# Design review of a minibinder against a Bacillus helix-turn-helix protein

The target was a helix-turn-helix domain-containing protein from Bacillus.

Target sequence, possibly a single domain: MIDFQEFGFLIKETRKKRGLSQTSLGSISGFSASYISRIENGKVRPSIDAIEKLAKCLGVKVRIFFGN

Starting binder sequence: SLSKKERRRLRRIQDESLMESLKELEREGKLDEPDEAKVRRRLVRRYVKRVKKRVKAMGLPEEAFNIAKYLAENAPLKVALPPPDEDQ

The two are predicted to dock like this:
Amino acid sequence: MIDFQEFGFLIKETRKKRGLSQTSLGSISGFSASYISRIENGKVRPSIDAIEKLAKCLGVKVRIFFGN
Amino acid sequence: SLSKKERRRLRRIQDESLMESLKELEREGKLDEPDEAKVRRRLVRRYVKRVKKRVKAMGLPEEAFNIAKYLAENAPLKVALPPPDEDQ
Repeated sequence: MIDFQEFGFLIKETRKKRGLSQTSLGSISGFSASYISRIENGKVRPSIDAIEKLAKCLGVKVRIFFGN
Repeated sequence: SLSKKERRRLRRIQDESLMESLKELEREGKLDEPDEAKVRRRLVRRYVKRVKKRVKAMGLPEEAFNIAKYLAENAPLKVALPPPDEDQ
């Protein structure tokens, strides 16, 4: 339904630009480093809560929309 | 067609209505349904109902609702993250 591979890529690139490890982002967000890794690699469908929380922890807004 | 001000208001209604509909379904345990077509139908129904109510409440033209309904029924669901603040 949501393009989770694209979301995972965006989270990964944003995290790297902020100089954060998966472990550090995990500590900030409350998610495990393993879960963050699976999200970033498109291996799991993140919950809506996880999508918002990760974006907030990285200081970016998430936009979910119907569109091309 | 809609004015620039009307399009901005519609965009806000669309974004807020969709996020609220998604969160509601998630809290109810209905986003984990294996039948993705069923999940999309539930999402679109809740979303369209919210948009119709808010478009009416804000006095926007019926065209605003028709645009939002068409996109919900025909366009894919997407996610985006804006780039970091360095582009400001």

All structures and binding effects described here were predicted by computation, not measured in a laboratory.

1. The predicted consequence of Arg40→Asn was greatly weakened binding. Arg40, in the binder's second helix, had rested against target Phe66, whereas the shorter asparagine made no lasting contact. Packing against target Arg63, Ile64 and Gly67 also thinned, suggesting that a long side chain here helped seat the wider interface. The starting design remained the reference.

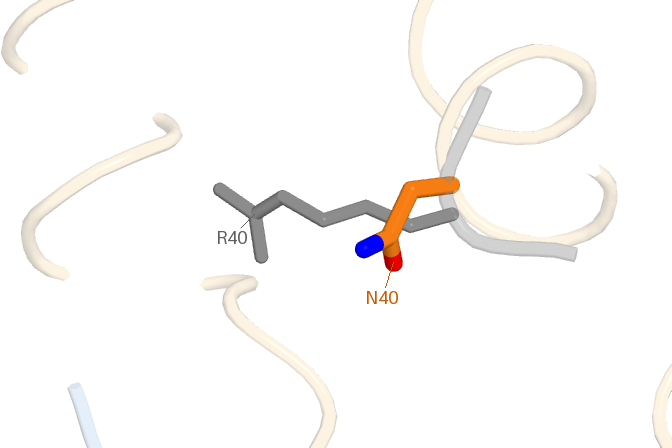
Binder Arg40→Asn with the old binder overlaid on the new pose, the old side chain gray and the new one orange; target residues, blue in close-ups, are too distant to appear here. In every panel, a dashed line is a polar contact in that particular model; a bond that most other predictions lack is treated as absent in the text.

2. When Lys78→Arg was introduced, modelled binding held about steady. Both residues, on the binder's strand, lay against target Phe65 and shared a backbone hydrogen bond with it. Arginine added a salt bridge to target Glu6 but gave up lysine's contacts with target Asn68, which may have been an even trade. The substitution was not kept.

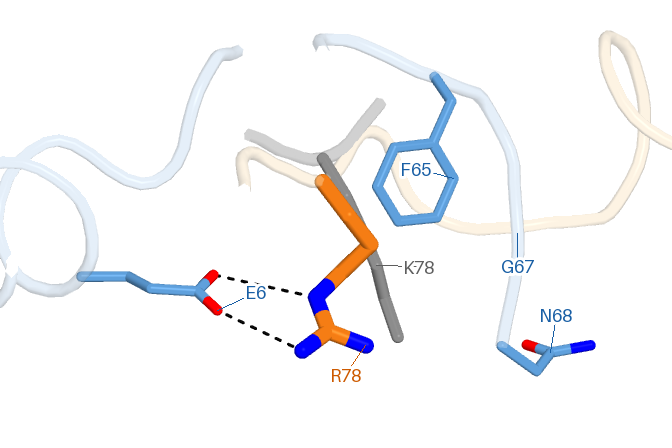
Binder Lys78→Arg with target Glu6, Phe65, Gly67 and Asn68.

3. With Leu18→Val and Leu31→Gln, predicted binding was better than that of the reference. In the binder's first helix, the smaller Val18 still touched target Ile64 and Phe66 but no longer Phe65, while loop residue Gln31 lost leucine's contact with target Ile48. Elsewhere, binder Leu43, Leu77 and Pro82 gained packing against target Met1, Phe65 and Arg63, respectively. The binder may have settled into a closer fit, though neither substitution could be credited alone. This mutant became the reference.

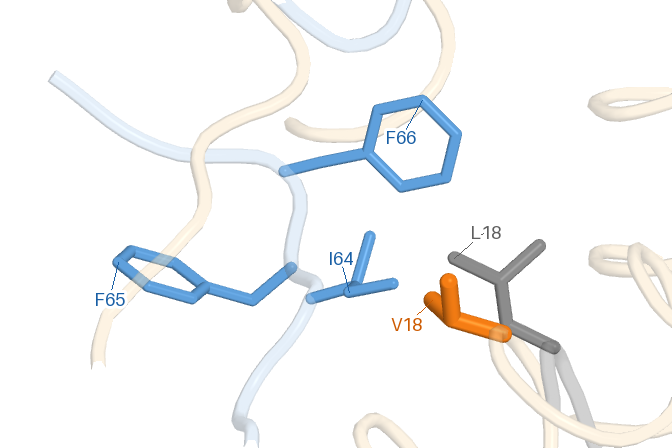
Binder Leu18→Val with target Ile64, Phe65 and Phe66.

4. Asn66→Arg, Lys78→Arg and Val79→Ile together improved computed binding to the target. On the binder's strand, Val79 had touched only target Phe7, whereas the larger isoleucine also reached target Ile2, Val62 and Ile64. Binder Arg78 again paired with target Glu6, and binder position 66 made no stable contact before or after. Since Lys78→Arg alone had been neutral, better filling of the hydrophobic patch by Ile79 was the likeliest explanation, although no mutant isolated it. All three substitutions were carried forward.

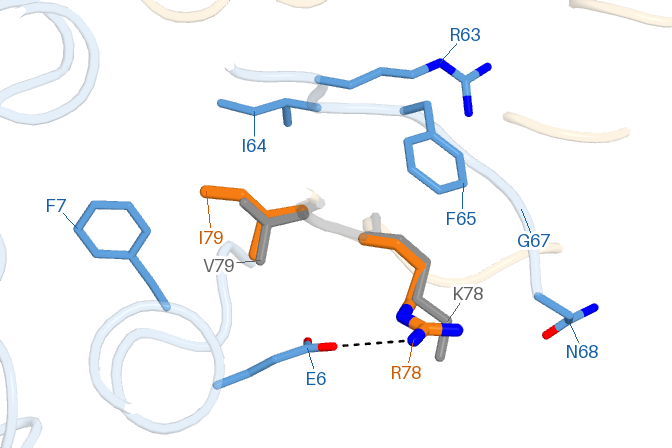
Binder Val79→Ile and Lys78→Arg with target residues including Glu6, Phe7, Ile64 and Phe65.

5. The result of Leu81→Tyr was much weaker predicted binding. Binder Leu81 had nestled among target Leu10, Ile11, Val60 and Val62. Tyrosine reached target Thr14 but lost Ile11 and Val62, and neighbouring binder Pro82 lost its packing and backbone hydrogen bond with target Lys61. The long, polar-tipped ring probably fitted this aliphatic pocket poorly and displaced the end of the strand. Leucine was retained.

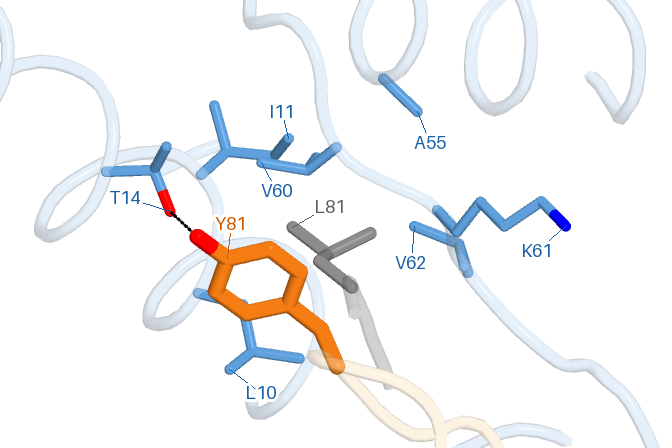
Binder Leu81→Tyr with target residues including Leu10, Ile11, Thr14, Val60 and Val62.

6. Introducing Lys52→Arg left expected binding about the same. Neither side chain engaged the target consistently from this site in the binder's second helix, and the positive charge was conserved. Farther away, binder Met19 regained contact with target Glu52 while binder Leu77 lost target Ile2. The reference stood.

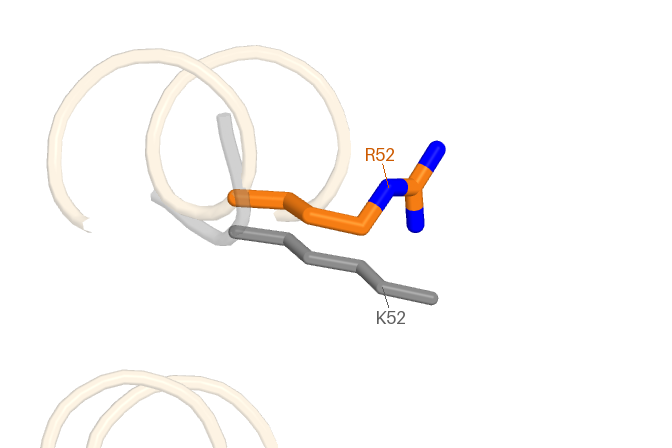
Binder Lys52→Arg, with no target residue near enough to be shown.

7. For Arg40→Met with Ile79→Tyr, modelled binding was worse than that of the reference. Binder Met40 touched target Met1 and Ile2 instead of Phe66. Binder Tyr79 kept target Phe7 and Ile64 and added packing and a hydrogen bond with Glu6, but lost Ile2 and Val62. Binder Val39, Leu43 and Leu77 also lost touch with target Met1. Either substitution could have disturbed the hydrophobic packing, and both were dropped.

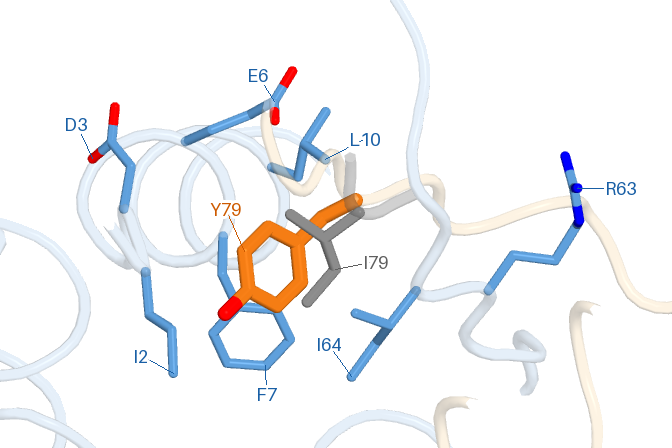
Binder Ile79→Tyr with target residues including Ile2, Glu6, Phe7 and Ile64.

8. Ala75→Val combined with Arg78→Tyr impaired predicted binding. Binder Val75 lay against target Gly67 as alanine had. Binder Tyr78 kept the contacts with target Phe65 and reached Gly67, but could not form the salt bridge to Glu6. Between them, binder Pro76 lost its packing and backbone hydrogen bond with target Gly67. Crowding by the aromatic ring was one possible cause, but the contacts did not settle the matter. Neither substitution was kept.

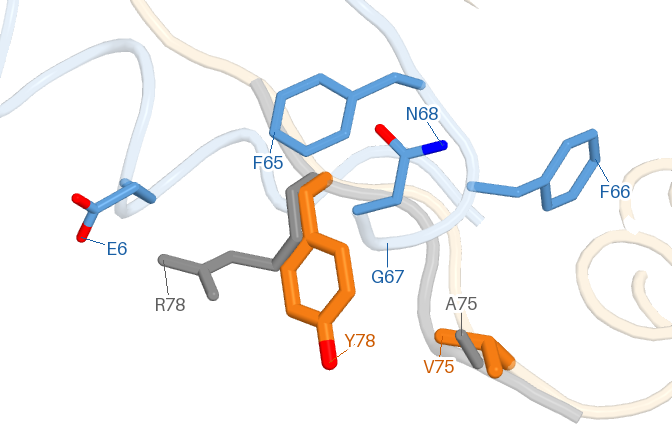
Binder Arg78→Tyr and Ala75→Val with target Glu6, Phe65, Phe66, Gly67 and Asn68.

9. The computed consequence of Arg11→Lys, Val18→Met and Arg40→Tyr was roughly preserved binding. Binder Lys11 still placed a positive charge beside target Arg63, and binder Met18 extended to target Phe65. Binder Tyr40 touched target Met1 and, unlike asparagine or methionine at that site, maintained contact with target Phe66, which may explain why it was tolerated. A salt bridge formed between binder Lys23 and target Asp49, while the one between binder Arg78 and target Glu6 disappeared. The reference was unchanged.

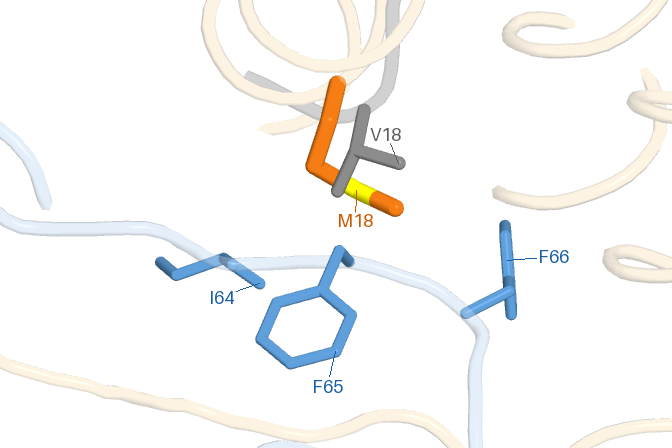
Binder Val18→Met with target Ile64, Phe65 and Phe66.

10. When Val18→Trp and Arg78→Trp were introduced, predicted binding became far looser. The mutant could not be placed reliably on the target, so its contacts could not be interpreted. Both binder positions had lain against the target strand spanning Ile64 to Phe66, where one or both tryptophans may have been too bulky. The mutant was discarded.

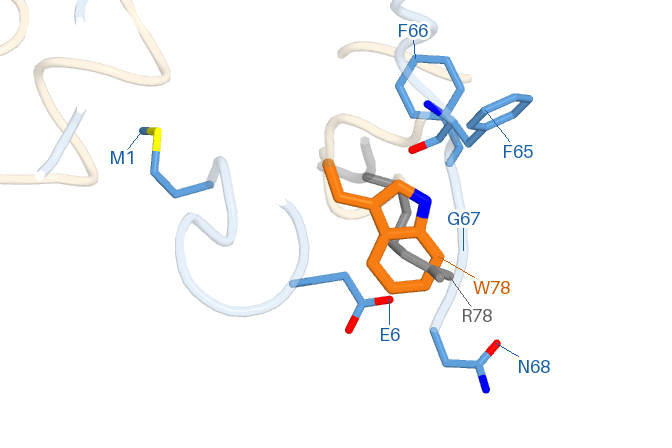
Binder Arg78→Trp with target residues including Met1, Glu6, Phe65 and Phe66.

11. With Pro82→Val, expected binding surpassed that of the reference. Both residues, on the binder's strand, made a backbone hydrogen bond with target Lys61 and lay against target Lys61 and Arg63. The only new contact was distant, between binder Met19 and target Glu52, so contacts explained little. Valine's branched side chain favours an extended backbone, and it may have supported strand pairing better than proline's constrained ring. This mutant became the reference.

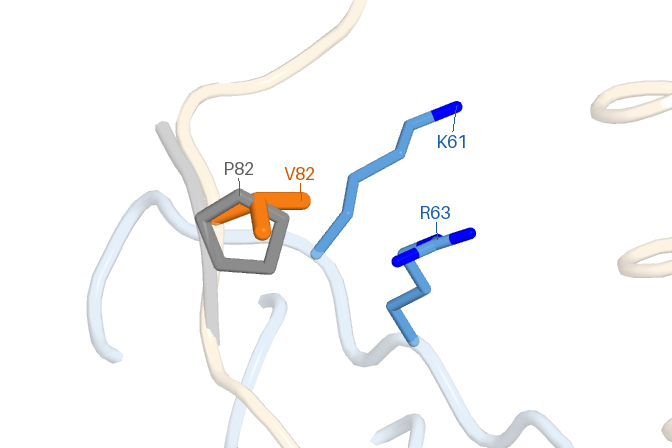
Binder Pro82→Val with target Lys61 and Arg63.

12. Leu71→Val did not appreciably move modelled binding. Leu71, in the binder's third helix, had only grazed target Phe66, and valine made fuller contact. Several binder side chains already surrounded that ring, so another perhaps had little to add. Leucine stayed.

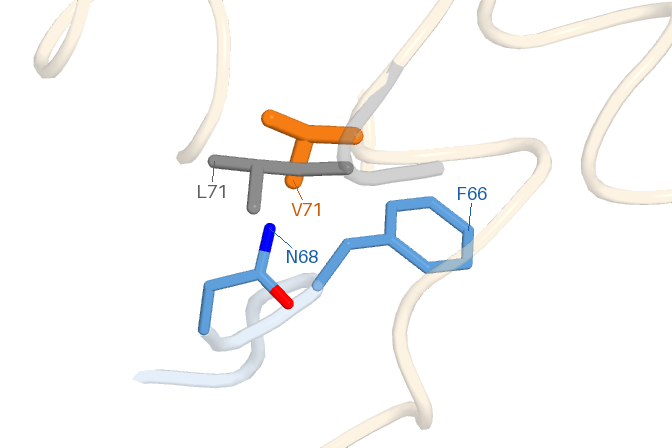
Binder Leu71→Val with target Phe66 and Asn68.

13. The predicted outcome of Asp85→Asn with Glu86→Ala was essentially unchanged binding. In the binder's tail, position 85 only brushed target Lys61 in either form, and position 86 had no regular partner. Binder Val82 lost its packing against target Arg63 without evident cost. The two negative charges appeared to contribute little, and the reference was retained.

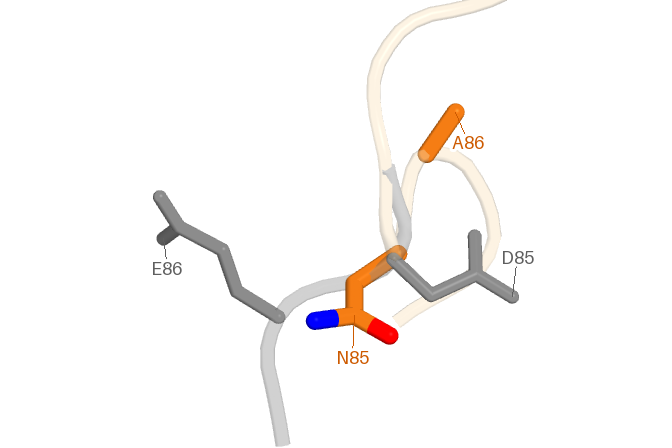
Binder Asp85→Asn and Glu86→Ala, with no target residue close enough to be drawn.

14. Introducing Val44→Ala and Val82→Gly gave looser computed binding. In the binder's second helix, Ala44 no longer reached target Phe66. Binder Gly82 kept the backbone hydrogen bond with target Lys61 but lost the packing against Lys61 and Arg63, and binder Pro84 also parted from that lysine. Lost nonpolar surface at either site, or a more flexible strand, could have been responsible. Both valines were kept.

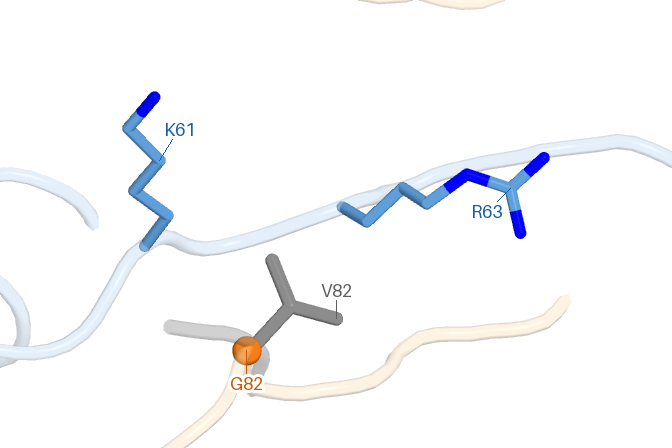
Binder Val82→Gly with target Lys61 and Arg63.

15. For Ala75→Met, predicted binding was about equal to that of the reference. From the loop before the binder's strand, methionine preserved alanine's contact with target Gly67 and also reached target Phe66. As at binder position 71, further packing on that ring seemed to offer little. The substitution was not adopted.

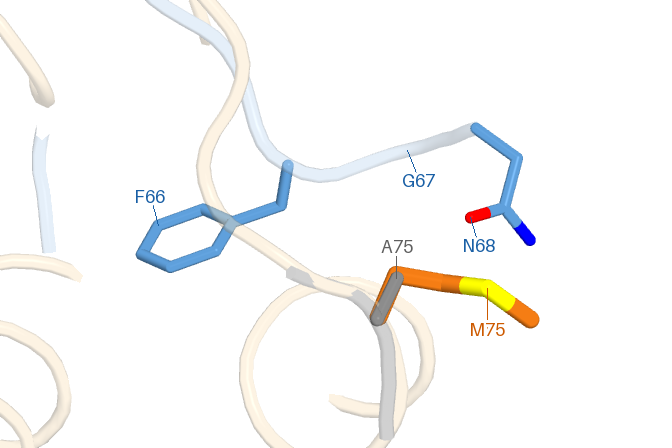
Binder Ala75→Met with target Phe66, Gly67 and Asn68.

16. Leu71→Lys made little difference to expected binding. Binder Lys71 leaned on target Phe66, which leucine had scarcely reached, presumably using the nonpolar part of its side chain. Binder Ala75 also met that ring, while binder Pro84 lost target Lys61. Tolerance of both valine and lysine suggested that position 71 was peripheral to binding. The reference stood.

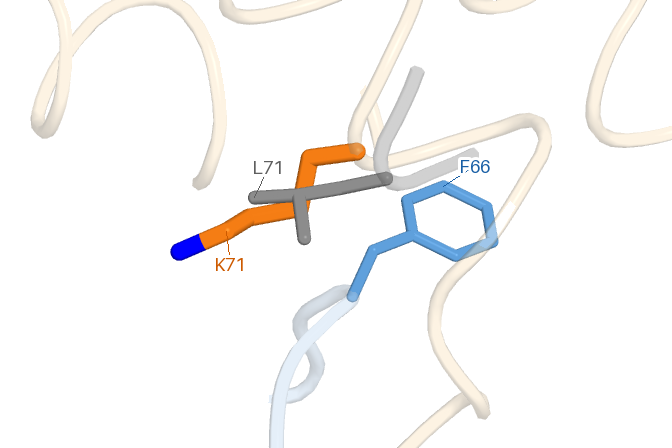
Binder Leu71→Lys with target Phe66.

17. The modelled consequence of Ala75→Ile with Arg78→Ser was largely preserved binding. Binder Ile75 stayed against target Gly67. Binder Ser78 kept the packing and backbone pairing with target Phe65 and added a hydrogen bond to the backbone of Gly67. That bond may have offset the loss of binder Pro76's contacts with the same glycine. A long, charged side chain thus seemed dispensable at position 78, but neither substitution was carried forward.

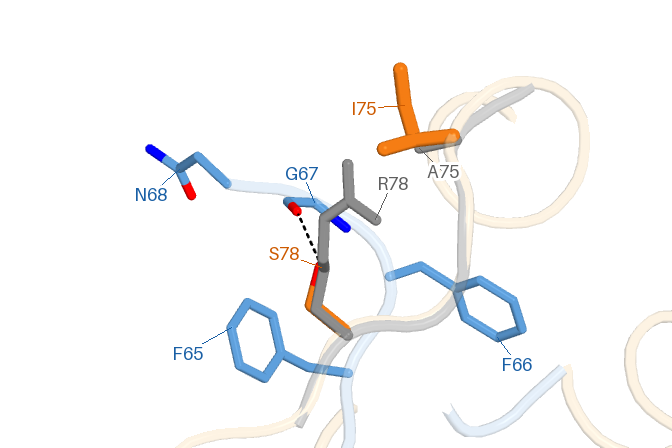
Binder Arg78→Ser and Ala75→Ile with target Phe65, Phe66, Gly67 and Asn68.

18. When Ala72→Phe and Arg78→Asn were introduced, predicted binding was far weaker. Phe72, in the binder's third helix, touched target Phe66 as alanine had, and binder Asn78 made the same contacts as serine in the previous mutant. Binder Ala75 lost target Gly67, and binder Pro84 lost target Lys61. The resemblance to serine pointed to crowding by Phe72 as the likelier cause, although it was not tested alone. The mutant was rejected.

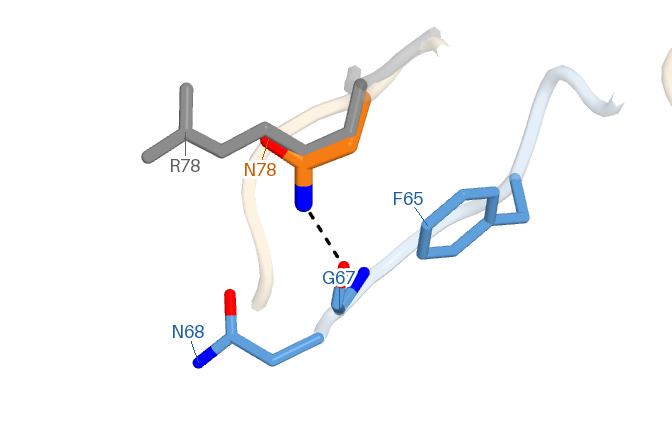
Binder Arg78→Asn with target Phe65, Gly67 and Asn68.

The best design overall was mutant 11, which carried Leu18→Val, Leu31→Gln, Asn66→Arg, Lys78→Arg, Val79→Ile and Pro82→Val. It was predicted to bind far better than the starting design, and its interface was modelled with confidence.

Final binder sequence: SLSKKERRRLRRIQDESVMESLKELEREGKQDEPDEAKVRRRLVRRYVKRVKKRVKAMGLPEEAFRIAKYLAENAPLRIALVPPDEDQ

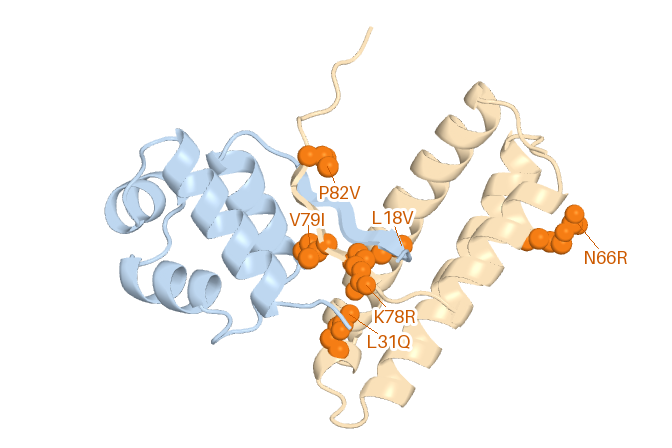
The whole final complex, with the target pale blue, the binder pale orange and the side chains that differ from the start shown as orange spheres.

The predictions favoured a binder that paired its backbone with the target's strand and adjoining loop, joining binder positions 76, 78, 80 and 82 to target Gly67, Phe65, Arg63 and Lys61, respectively. Medium-sized aliphatic side chains suited this stretch. Binder Leu77 bridged the target's N-terminus and strand, Ile79 covered target Phe7, Val62 and Ile64, and Leu81 filled the pocket beside target Leu10 and Ile11. Valine was preferred to proline at binder position 82, while position 78 accepted lysine, arginine or, in a double mutant, serine.

The binder's helices supplied the rest. Val18, Met19 and Leu22 offered nonpolar surface to target Ile64, flanked by salt bridges from binder Asp15 to target Arg63 and from binder Lys23 to target Glu52. Binder Leu43, Val44, Tyr47 and Ala72 surrounded target Phe66, and extra contact from positions 71 or 75 brought no predicted gain. Binder position 40 fared best with arginine or tyrosine, although Arg40 had no stable target contact in the final model, leaving its role uncertain.

The predictions most clearly disfavoured asparagine at binder position 40 and tyrosine at 81. With less certainty, because the substitutions came in pairs, they also argued against aromatic residues at binder positions 18, 72, 78 and 79, and against trimming the valines at 44 and 82.